The target is the bacterial sulfur carrier protein ThiS.

Target sequence: MQIVLNEEPRTFAAGATVADLVGTLGLGPRRIAVEVNRAVVPRAEYGSTVLHDGDTVEVIHFVGGG

Starting nanobody, numbered sequentially along the chain: EVQLVESGGGLVQPGGSLRLSCAASGGTISNSIMGWFRQAPGKEREFVAAILVSDELTAYADSVKGRFTISADNSKNTAYLQMNSLKPEDTAVYYCAKRSGLRVADWGQGTLVTVSS

The predicted pose of the binder on its target:
Amino acid sequence: MQIVLNEEPRTFAAGATVADLVGTLGLGPRRIAVEVNRAVVPRAEYGSTVLHDGDTVEVIHFVGGG
Amino acid sequence: EVQLVESGGGLVQPGGSLRLSCAASGGTISNSIMGWFRQAPGKEREFVAAILVSDELTAYADSVKGRFTISADNSKNTAYLQMNSLKPEDTAVYYCAKRSGLRVADWGQGTLVTVSS
């Protein structure tokens, strides 16, 4: 399965979730938002949101003090 | 696709407060990143604040941190910007925005805020 993550292609196993994708980023910034096909996936739904071939995923960092 | 309508702008004295509202229609804001931007005459549009509505995660430009607060009310499908301790430098047209990926997908029409004696 191939997706586009932040405008770069990435390969994941079939049936991978947003939680799996975020997990591959390791211990990255906790202040992030994830969009799949231009819709925000709430953090509570990471584990139940399945990625499909050709999905566009954006990981957005919330920076600054607030 | 989503229509954004700002309100609450006006003329205010330095040190004053205003609350801007951004009512959304044609889609919910609950699964969105909402933001406020501003543009002063002769300057580029600049970021002011953003909120990840579902998780209430916020970010602010350094120039407004501690004075402005972004919030959202899902039941009214509306985002807000509370602006306190206003300065003449805050004078600008303020735009509500809905983000899609790395770019703003939808803009409101803008509401003018003038901070002057």
């Amino acid at each position: 399965m191939q997706i586009v993550l932040n405008e770069e292609p990435r390969t994941f196993a079939a049936g991978a979730t947003v939680a799996d994708l975020v997990g591959t980023l390791g211990l990255g910034p906790r202040r992030i938002a994830v969009e799949v096909n231009r819709a925000v996936v709430p953090r509570a739904e990471y584990g139940s949101t399945v990625l499909h071939d050709g999905d566009t995923v954006e990981v957005i960092h919330f920076v600054g003090g607030g | 696709e989503v229509q954004l309508v700002e309100s609450g702008g006006g003329l205010v004295q330095p040190g004053g407060s205003l609350r801007l509202s951004c009512a959304a229609s044609g889609g919910t804001i609950s699964n969105s990143i909402m933001g406020w931007f501003r543009q002063a005459p002769g300057k580029e549009r600049e970021f002011v604040a953003a909120i990840l509505v579902s998780d209430e995660l916020t970010a602010y430009a350094d120039s407004v941190k501690g004075r402005f607060t972004i919030s959202a009310d899902n039941s009214k499908n509306t985002a807000y910007l509370q602006m306190n301790s206003l300065k003449p430098e805050d004078t600008a047209v303020y735009y509500c925005a809905k983000r899609s990926g790395l770019r703003v997908a939808d803009w409101g029409q803008g509401t003018l805020v003038t901070v002057s004696s």

All structures and binding effects here are computed, not measured.

What happens with L57Q and L102N, when the binder's L57 rests against target R31 and F62, and its L102 grazes target E7, E58 and I60? The mutant is predicted to bind more weakly than the start. It cannot be placed reliably on the target, but two polar amides may offer too little nonpolar surface.

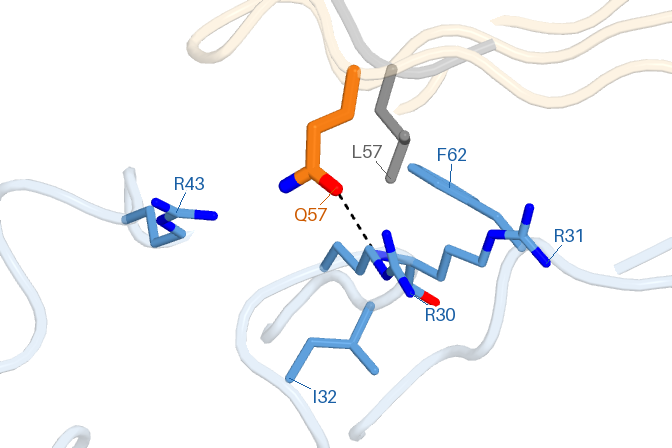
L57Q near target R31 and F62, with the old side chain in gray, the new one in orange and target residues in blue. These views use one predicted model apiece and draw its polar contacts as dashes; the text counts only contacts that most of the models share.

How does the starting design respond to S32R and I33R, given that S32 skims target V40 and I33 sits against target A33 and F62? The predicted effect is negative. The new contacts are uncertain, though a long, charged side chain seems a poor match for this hydrophobic patch.

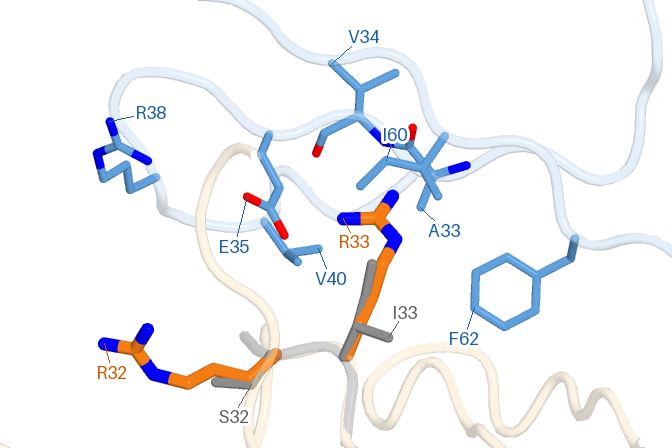
I33R and S32R overlaid on the earlier pose, near target A33, V40 and F62.

What about I33Y and S100W, which replace that same isoleucine and a serine that hydrogen-bonds to target R38? This mutant scores below the start. No dependable structure emerges, so crowding by either large ring is only a possible explanation.

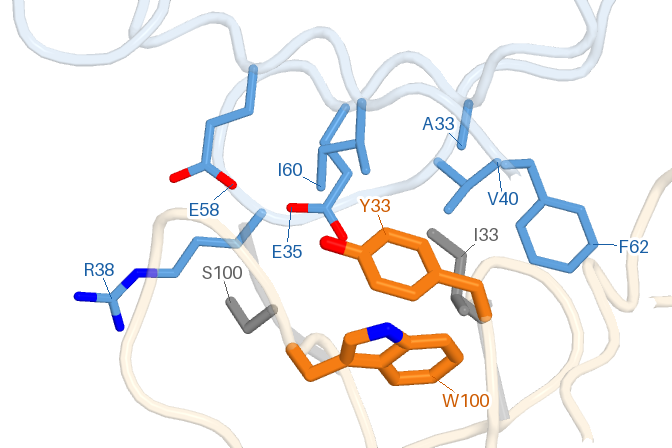
I33Y and S100W with target A33, R38 and F62.

Does size matter in I33V and L52V, where both old side chains lie against target A33 and F62, and L52 also meets target V40? Predicted binding is about unchanged, and the start remains the best design so far. V52 keeps A33 and F62, V33 makes only light contacts, and binder N31 gains a contact with target A39. Smaller aliphatic residues appear to be tolerated here.

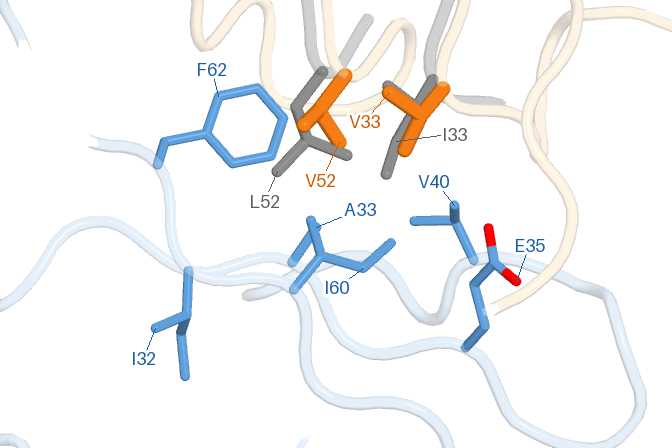
L52V and I33V with target A33, V40 and F62.

What if those two positions grow through I33F and L52F, while R99S replaces an arginine lying against target I60? The mutant is predicted to bind worse than the start. Its placement is unclear; the rings may be too bulky beside target F62, but the loss of the arginine could also matter.

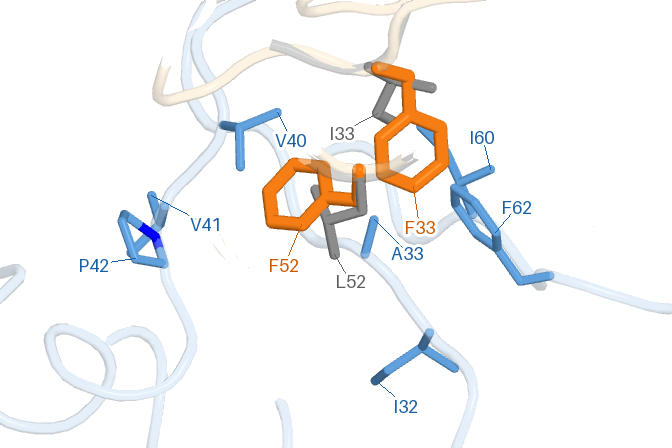
I33F and L52F superimposed on the earlier pose, beside target A33, V40 and F62.

What comes of S100V and L102R, replacing the serine bonded to target R38 and the leucine that brushes target E7, E58 and I60? The mutant is predicted to bind more tightly and becomes the best design so far. V100 lies against R38, and R102 forms a salt bridge with E7. Valine may suit the nonpolar stem of R38, and arginine the nearby acids, though their contributions cannot be separated.

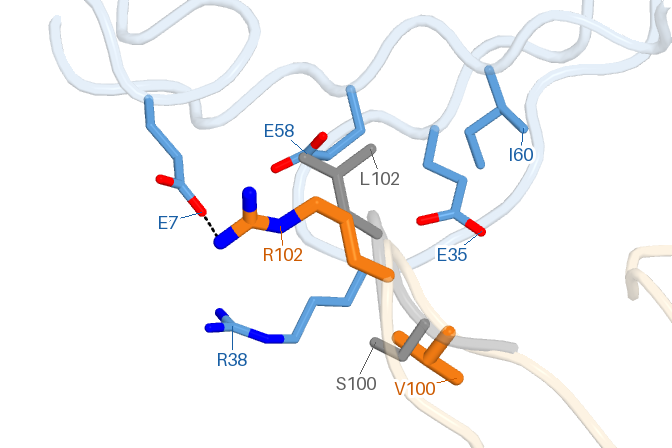
L102R and S100V with target E7, R38 and E58.

How does this new design take A50P, D55G and G101S? Binder A50 lightly touches target F62, D55 hydrogen-bonds to the backbone of target R43, and the backbone of G101 bonds to target E35. The predicted effect is strongly negative. There is no trustworthy pose, but each edit adds or removes a glycine or proline, which could alter the backbone's shape.

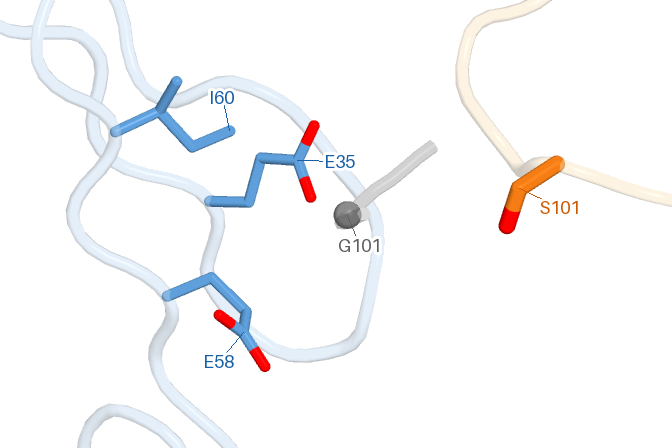
G101S laid onto the earlier pose, near target E35, E58 and I60.

What do N31R and G101Q do, replacing an asparagine that skims target V40 and P42 and the glycine bonded to target E35? The mutant scores above the best design so far, and both edits are kept. Binder R31 rests on P42 and forms a salt bridge with target E45. Q101 keeps the backbone bond, hydrogen-bonds to target R38 and contacts target E58. Elsewhere, binder A50 settles against target F62, while R102 loses its bridge to target E7. The longer side chains probably help by reaching additional polar partners.

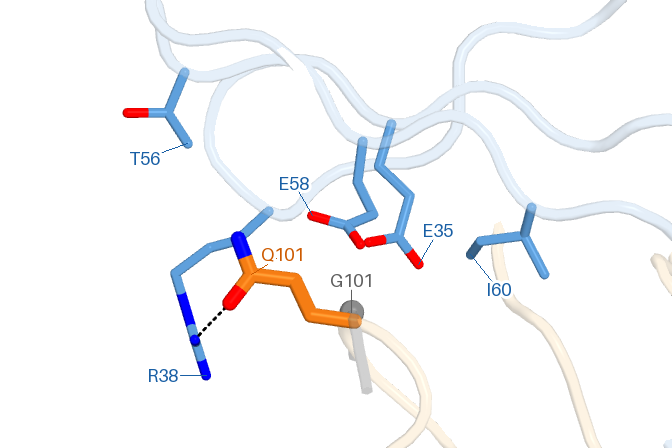
G101Q among target E35, R38 and E58.

Where do R31D, D55P and L57I lead? Binder R31 pairs with target E45, D55 bonds to the backbone of target R43, and L57 contacts target R31, I32 and F62. This mutant is predicted to bind far more weakly, and its position on the target is unresolved. Aspartate may repel E45, and proline may strain the CDR2 loop.

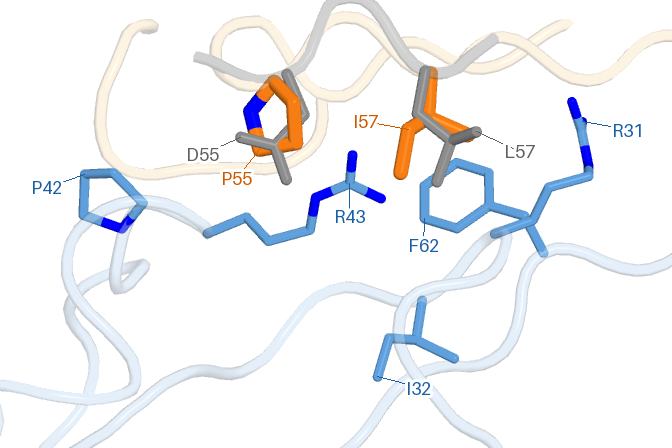
L57I and D55P near target R31, R43 and F62.

What if positions 55 and 57, with those same contacts, receive D55E and L57F, and R99L replaces an arginine now only grazing target E35 and G66? The predicted effect is positive, making this the best design so far. E55 keeps the backbone bond and also lies along target R43, F57 covers target R31, I32 and F62, and L99 just reaches E35. Binder A50 and A59 lose close contact with F62. Glutamate's reach and the ring's broad face may outweigh that loss, although no edit is tested alone.

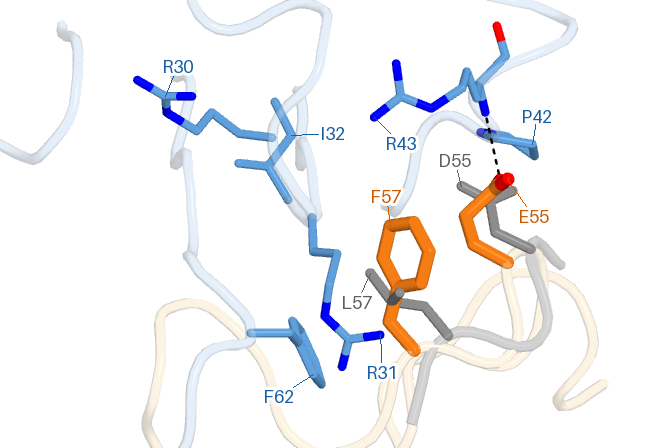
L57F and D55E with target R31, I32, R43 and F62.

How do R31E, L52F and F57L fare, when binder R31 pairs with target E45, and L52 and F57 both contact target F62? The mutant scores far below the best design so far. Its contacts cannot be assigned, but an acid facing E45 and a bulky ring at binder position 52 are plausible causes.

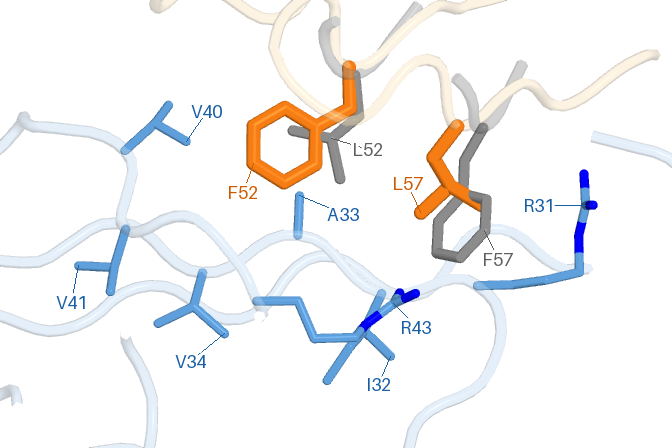
L52F and F57L near target R31, I32, A33 and V40.

What follows from R31G and V100P, replacing the arginine at target P42 and E45 and the valine against target R38? Predicted binding is much worse, with no reliable arrangement of the two proteins. Glycine cannot supply the salt bridge, and proline may distort the CDR3 loop.

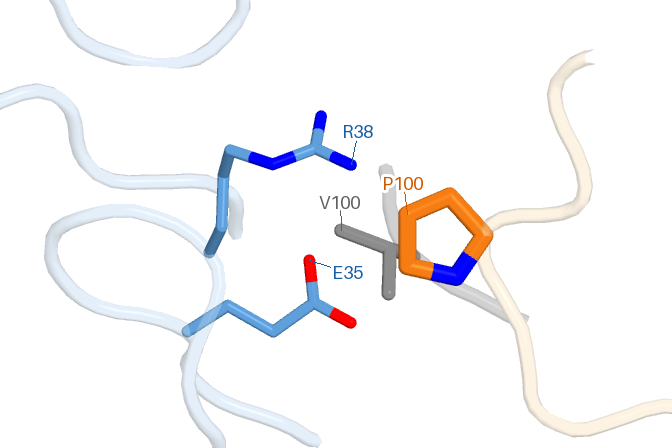
V100P overlaid on the earlier pose, beside target E35 and R38.

What is the effect of I33N and L99H, where I33 meets target A33 and F62, and L99 only brushes target E35? The mutant is predicted to bind far more weakly. N33 keeps F62 but loses A33, while H99 stays peripheral. Binder Q101 and R102 also lose their hydrogen bonds to target R38 and the V59 backbone, respectively. A polar amide in the hydrophobic patch is a likely cost, though histidine may contribute.

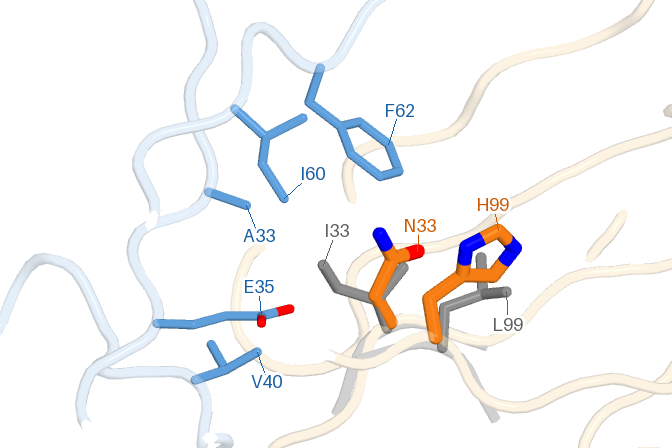
I33N and L99H with target A33, E35 and F62.

And A50Y with V100K, replacing an alanine at the edge of target F62 and the valine against target R38? The predicted effect is large and negative. Without a credible pose the reasons are tentative: tyrosine may lack room, and lysine brings a positive charge near R38.

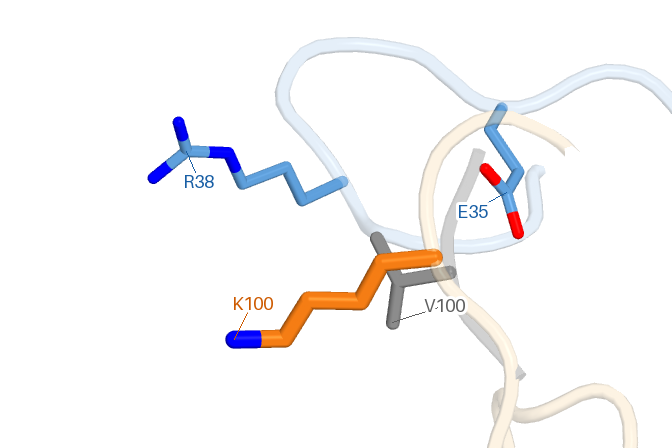
V100K beside target E35 and R38.

How about L52M and V100T, with L52 contacting target A33, V40 and F62, and V100 contacting target R38? This pair scores far below the best design so far. The binding geometry is uncertain, so contacts do not explain why such modest edits cost so much.

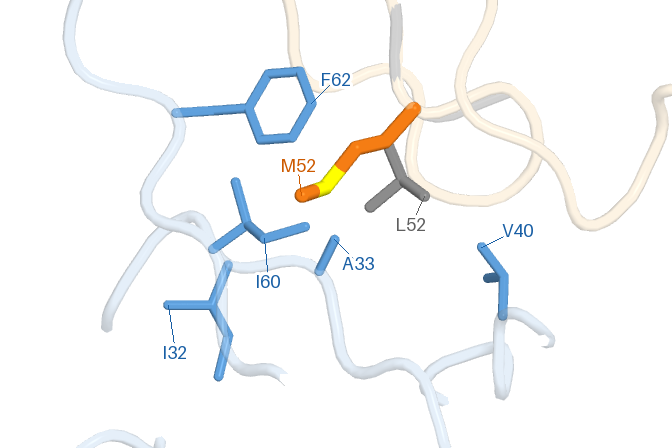
L52M superimposed on the earlier pose, near target A33, V40 and F62.

What happens with F57V, T58N and L99Y? F57 covers target R31, I32 and F62, the backbone of T58 bonds to target R31, and L99 skims target E35. The mutant is predicted to bind worse. V57 loses I32, N58 keeps its bond and adds one to the backbone of target G66, and Y99 remains marginal. Binder Y60 and K65 gain contacts with target G64, and R102 with target N6, but these apparently do not make up for the missing ring.

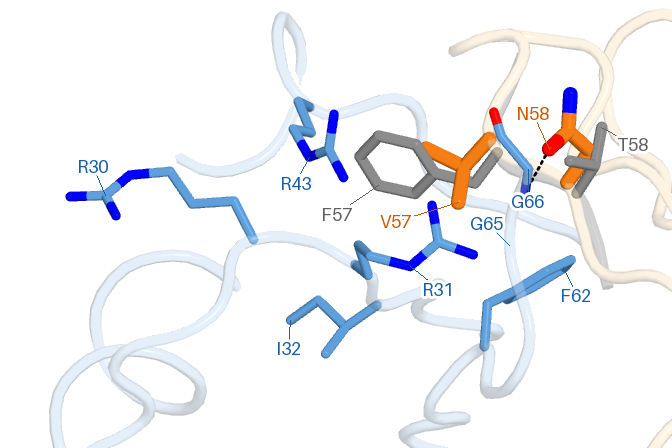
F57V and T58N with target R31, I32, F62 and G66.

What do L52N and F57I bring, when L52 meets target A33 and V40, F57 meets target R31 and I32, and both touch target F62? Predicted binding is much weaker. N52 retains only F62, and I57 loses I32. Binder K65 gains a contact with target G65, while Q101 loses its bond to target R38. Reduced coverage of the hydrophobic patch is the likely reason.

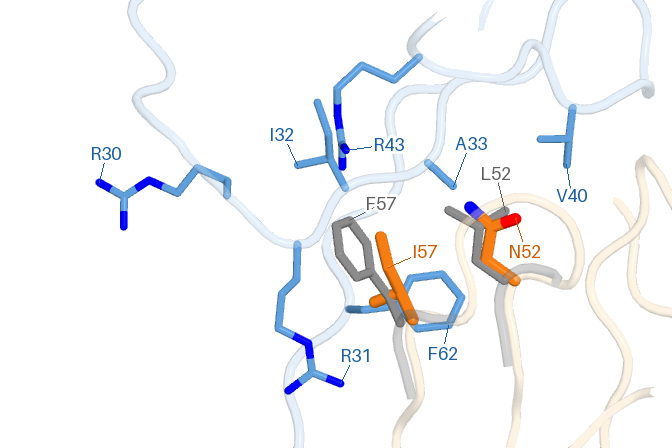
F57I and L52N near target I32, A33, V40 and F62.

The best design overall carries N31R, D55E, L57F, R99L, S100V, G101Q and L102R. It is predicted to bind far more tightly than the start, with a confidently modelled interface.

Its sequence is: EVQLVESGGGLVQPGGSLRLSCAASGGTISRSIMGWFRQAPGKEREFVAAILVSEEFTAYADSVKGRFTISADNSKNTAYLQMNSLKPEDTAVYYCAKLVQRRVADWGQGTLVTVSS

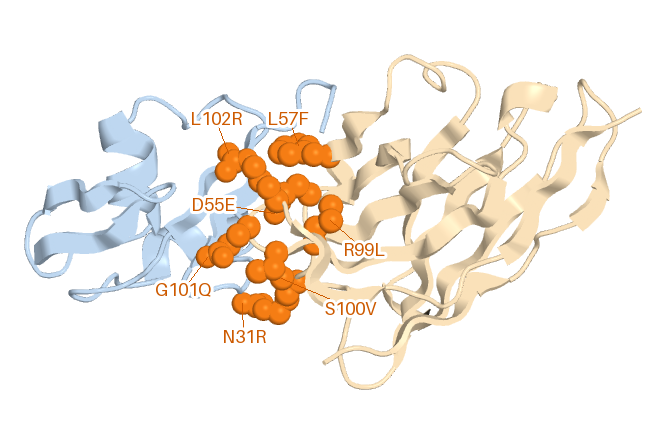
The whole final complex, with the target in pale blue, the binder in pale orange and side chains that differ from the start as orange spheres.

Against ThiS, the predictions favor a hydrophobic center around target I32, A33, V40 and F62. Binder positions 33 and 52 suit branched aliphatic side chains: isoleucine and leucine, with a pair of valines doing about as well. Position 57 suits phenylalanine, which reaches target I32 where valine and isoleucine fall short, and position 100 suits valine against target R38.

Around this center, they favor long polar side chains on the binder: R31 facing target E45, E55 along target R43, Q101 between target R38 and E58, and R102, which in the final model forms a salt bridge with target E58 and contacts V59 and I60. Backbone hydrogen bonds from binder positions 58 and 101 to target R31 and E35 add support, while position 99 makes little contact.

The predictions disfavor mutants with polar or aromatic residues at binder positions 33 and 52, an acid or glycine at 31, lysine or threonine at 100, or proline at 50, 55 or 100. Because every mutant combines edits, these preferences are inferred from combinations and are firmest where several mutants agree.